The target was a bacterial ACT domain-containing protein.

Target sequence: MNTAYQLTIPVENQPGRLAEVSGILAKEKFNIRAITISSFGSSGFLNIMVDDPKLAHKVLEKEGIKTQLKEVIAVIIDDRPGGMDKLIQYLANEKINIENAYGFVLESHKTAVIVLDVSHIDATRRILEEKGFKTLGTESLATIEPFHYLKY

Starting binder sequence: GLSSDEKERERLEKKLKKVFNLVVDFFDEIFKEGLSEEEKIKLYKEAAEKVMKKGEKEGISKEKVRKLLKYVLSQDKNLFDEYEELLNQ

Nothing was measured in the laboratory; all structures and effects on binding were computed predictions.

The first variant, Lys77Tyr, replaced a lysine in the binder's helix 4 that formed salt bridges with target Glu71 and Asp122. Predicted affinity fell, and the starting design remained the baseline. The variant could not be placed reliably, but losing a positive charge beside two acidic residues was a plausible cause.

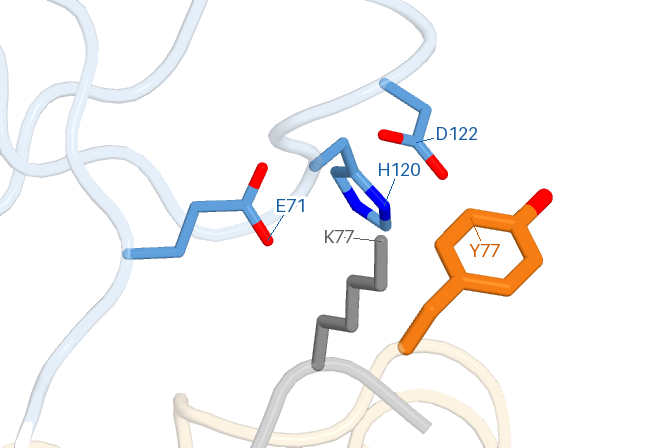
Lys77Tyr overlaid on the earlier pose, with the old side chain gray, the new one orange, and target Glu71, His120 and Asp122 blue. The close-ups each come from a single predicted structure, whose polar contacts are dashed; only those that persist from model to model count as bonds in the text.

Lys70His changed a binder residue in helix 3 that had no consistent contact with the target. Predicted affinity rose sharply, and this variant became the baseline. His70 hydrogen-bonded to target Lys70 and Asp117 and lay against Glu99 and Val118, while binder Tyr71 switched its hydrogen bond from target Asn47 to Ser38. A compact, largely neutral ring that both donates and accepts hydrogen bonds probably suited this patch of mixed charge better than lysine.

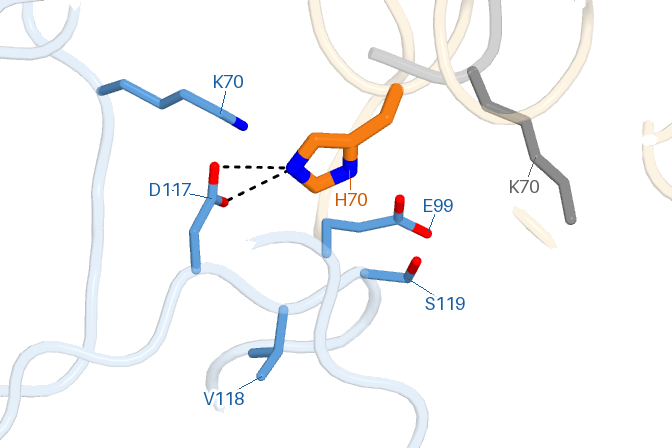
Lys70His beside target Lys70, Glu99, Asp117 and Val118.

Leu16Phe/Lys77Gln altered a helix 1 leucine resting on target Phe40 and the helix 4 lysine, which now lay against target His120. The variant ranked far lower. Both contacts persisted and Gln77 also reached target Ile121, but binder Glu13 lost its hydrogen bonds to target Ser42. Either added bulk or lost charge could have been responsible.

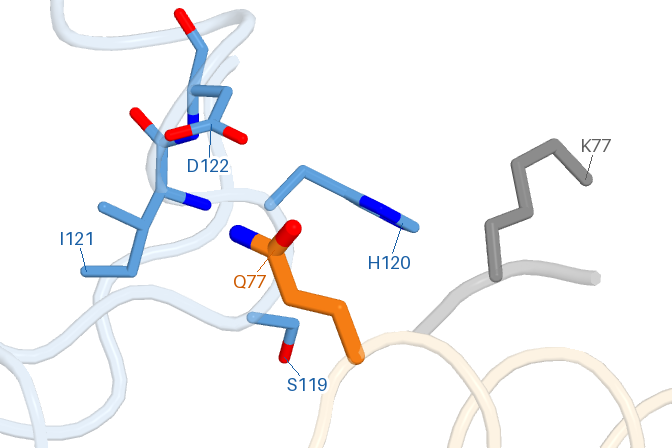
Lys77Gln near target His120 and Ile121, with the old binder overlaid on the new pose.

In Val23Ala/Tyr71Phe, the original helix 1 valine grazed target Phe45, while the helix 3 tyrosine contacted target Thr8, Phe45 and Lys70 and hydrogen-bonded to Ser38. The calculation strongly disfavored the pair and yielded no dependable binding arrangement. Removal of the tyrosine hydroxyl may have mattered, although its effect was inseparable from that of shrinking the valine.

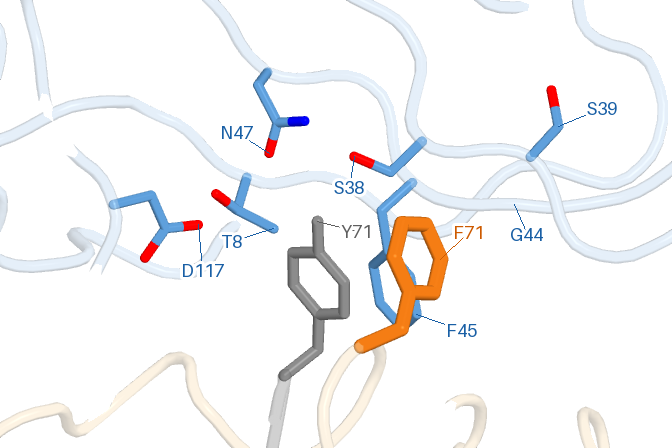
Tyr71Phe overlaid on the earlier pose, near target Thr8, Ser38 and Phe45.

Gln75Met replaced a binder loop residue that hydrogen-bonded to target Lys70 and the backbone of Glu71, Val118 and Ile121. It ranked lower. Methionine settled against target Thr8, Phe45, Gln68 and Lys70, and binder His70 lost its bonds to target Lys70 and Asp117. The new packing apparently did not compensate for the disrupted polar network.

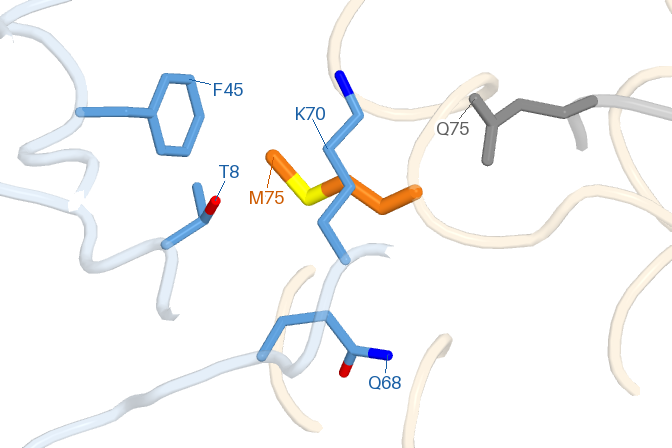
Gln75Met near target Thr8, Phe45, Gln68 and Lys70, with the old binder overlaid on the new pose.

Leu16Ala/Phe31Trp changed two helix 1 residues that touched target Phe40 and Gln68, respectively. Predicted affinity fell steeply, and the binder's placement was uncertain. Alanine may have left Phe40 poorly covered, or tryptophan may have been too large for its site.

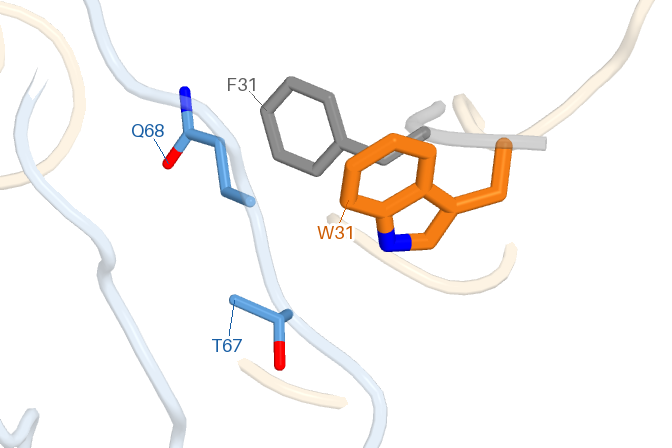
Phe31Trp overlaid on the earlier pose, beside target Thr67 and Gln68.

Glu13Asp/Ser74Ala involved a helix 1 glutamate that contacted target Gly41 and hydrogen-bonded to Ser42, and a loop serine that brushed target Ser119. The variant ranked higher and became the baseline. Asp13 kept the Ser42 bonds, Ala74 met target Lys70, and binder Lys67 gained contacts with target Ser38 and the Ser39 backbone. The shorter acid may have held the same bonds with less loss of flexibility while alanine added nonpolar contact, but neither was tested alone.

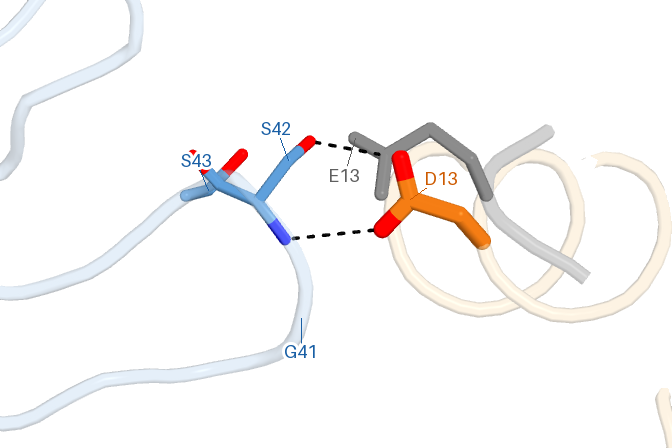
Glu13Asp beside target Gly41, Ser42 and Ser43.

Tyr71Asn/Val72Ile altered neighbors in helix 3: the tyrosine engaged target Thr8, Ser38, Phe45, Gln68 and Lys70, whereas the valine had no regular partner. This pair ranked far below the baseline. The binder shifted, bringing Asn71 to target Phe104 and Val105, and Ile72 to target Ile35 and Phe147. The movement suggested that the tyrosine ring had helped anchor the original pose.

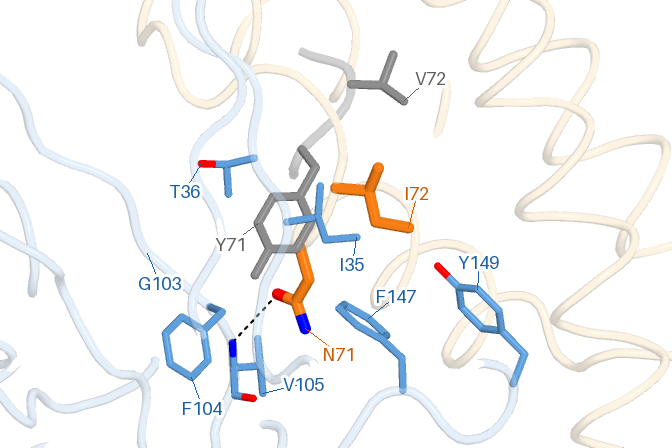
Tyr71Asn/Val72Ile near target Ile35, Phe104, Val105 and Phe147, with the old binder overlaid on the new pose.

Lys17Gln/Lys64Val replaced a helix 1 lysine hydrogen-bonded to target Ser42 and a helix 3 lysine lying against target Phe40. Predicted affinity fell. Gln17 bonded to target Ser43 and the Phe40 backbone, and Val64 still touched Phe40, but binder Lys67 left target Ser38 and Ser39. That rearrangement, or the loss of positive charge, may have outweighed the new bonds.

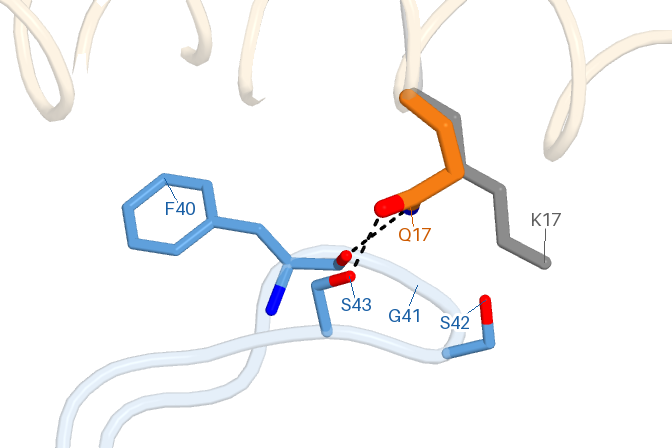
Lys17Gln beside target Phe40, Ser42 and Ser43.

Tyr71Arg/Lys77Asn exchanged the tyrosine spanning target Thr8, Ser38, Phe45 and Lys70, together with the lysine now salt-bridged to target Asp122. It was strongly disfavored by the calculation. Arg71 retained Ser38 and Phase45 but not the tyrosine's other partners, and Asn77 traded the salt bridge for a bond to the target Ile121 backbone. Both losses plausibly contributed.

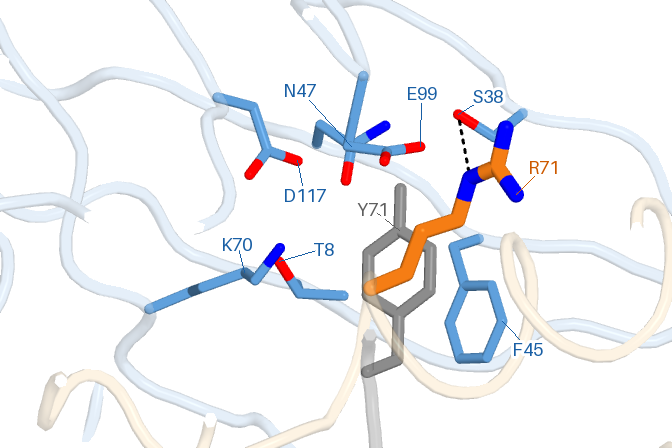
Tyr71Arg among target Thr8, Ser38, Phe45 and Lys70.

Lys17Asn/Glu84Lys changed the helix 1 lysine bonded to target Ser42 and a helix 4 glutamate in marginal contact with target His120. A large fall in predicted affinity followed. Asn17 bonded to target Ser42 and Ser43, Lys84 found no stable partner, and binder Val23, Phe31 and Lys67 lost some packing. The contacts at the mutated sites did not explain so large a decline.

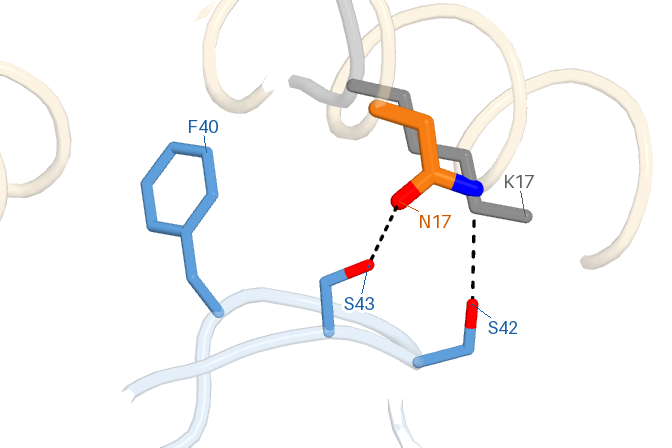
Lys17Asn beside target Phe40, Ser42 and Ser43.

Leu16Thr/Arg66Gly replaced the leucine on target Phe40 and a helix 3 arginine that skimmed target Asn97, Glu99 and Ser119. The variant ranked much lower. Thr16 still reached Phe40, while Gly66 made no sustained contact. Smaller, more polar threonine may have covered the ring less well, and glycine may have destabilized the helix.

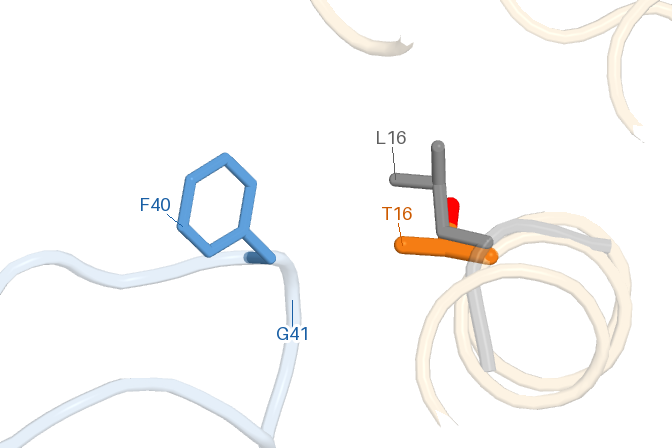
Leu16Thr beside target Phe40 and Gly41.

Leu16Phe/Ala74Ser enlarged the same leucine on target Phe40 and restored serine in place of the loop alanine touching target Lys70. Predicted affinity fell markedly. Phe16 met Phe40, but binder Phe20 lost contact with it, and Ser74 made a backbone hydrogen bond with target Lys70. Crowding at position 16 would fit both variants containing Leu16Phe, although neither isolated that mutation.

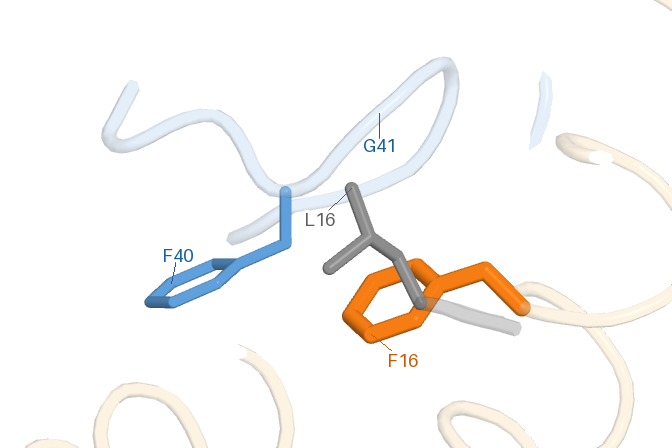
Leu16Phe beside target Phe40 and Gly41.

Phe20Tyr/Lys77Gln altered a helix 1 ring nestled among target Pro10, Phe40, Ser43, Gly44 and Phe45, along with the lysine paired with target Asp122. The calculation disfavored it. Tyr20 hydrogen-bonded to the backbone of target Val11 and Gly44 but left Pro10 and Phe40, while Gln77 rested on target His120. The new bonds probably did not repay the lost hydrophobic packing and salt bridge.

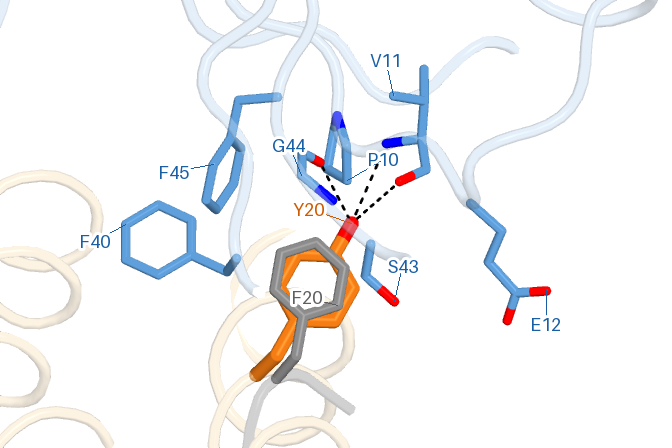
Phe20Tyr among target Pro10, Val11, Phe40, Gly44 and Phe45.

Phe31Ser replaced a helix 1 ring that lay across target Lys66, Thr67 and Gln68. It ranked lower than the baseline. Serine made only glancing contact with target Glu61 and Lys66, suggesting that even this polar stretch offered useful packing to a large side chain.

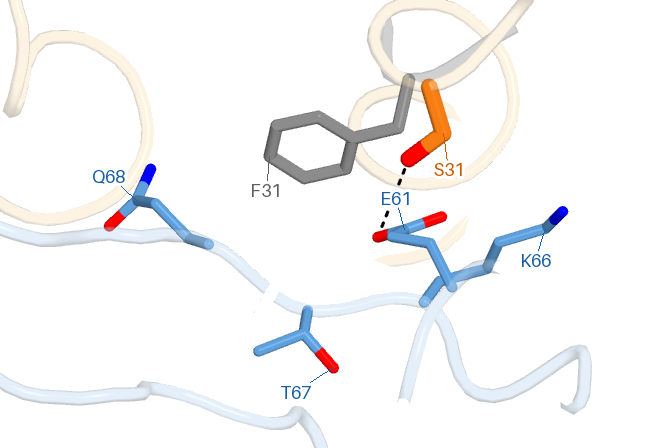
Phe31Ser near target Glu61, Lys66, Thr67 and Gln68.

Tyr71Glu/Gln75Val changed the tyrosine contacting target Thr8, Ser38, Phe45 and Lys70, and the loop glutamine now bonded to the target Leu69 backbone. Predicted affinity fell substantially. Binder Glu71 kept Phe45 and made a backbone bond with target Lys70 but lost Thr8 and Ser38, while Val75 only grazed target Gln68. Reduced packing and lost hydrogen bonds were likely causes.

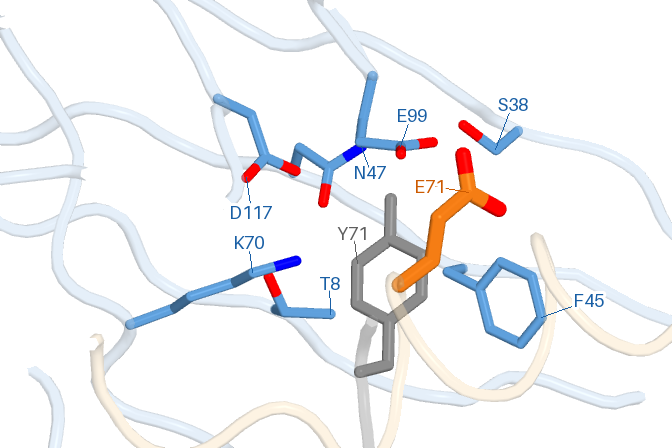
Tyr71Glu among target Thr8, Ser38, Phe45 and Lys70.

The best design carried Glu13Asp/Lys70His/Ser74Ala. It ranked far higher than the starting binder, and its interface was predicted with confidence.

Final binder sequence: GLSSDEKERERLDKKLKKVFNLVVDFFDEIFKEGLSEEEKIKLYKEAAEKVMKKGEKEGISKEKVRKLLHYVLAQDKNLFDEYEELLNQ

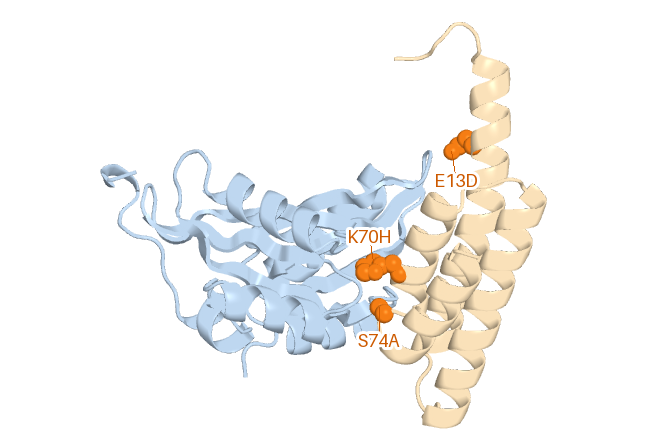
The final complex, with the target pale blue, the binder pale orange, and side chains differing from the start shown as orange spheres.

Overall, the predictions favored a binder that covered target Pro10, Phe40 and Phe45 with nonpolar and aromatic side chains, supplied here by Leu16, Phe20, Val23, Phe27, Leu68 and Tyr71, with Phe31 extending the packing to target Lys66 through Gln68. Around this core, they favored well-placed polar groups on the binder: most clearly His70 against target Lys70, Asp117 and Ser119, along with a hydrogen-bonding Gln75 and a positive Lys77 near target Asp122. The short binder residues Asp13 and Ala74 were favored as a pair.

Single mutations argued against serine at binder position 31, methionine at 75 and tyrosine at 77. Every variant that replaced Leu16 or Tyr71 was strongly disfavored, and those altering Lys17 or Phe20 also ranked lower, although each carried a second mutation. New hydrogen bonds were generally not favored when they came at the expense of existing packing or a salt bridge.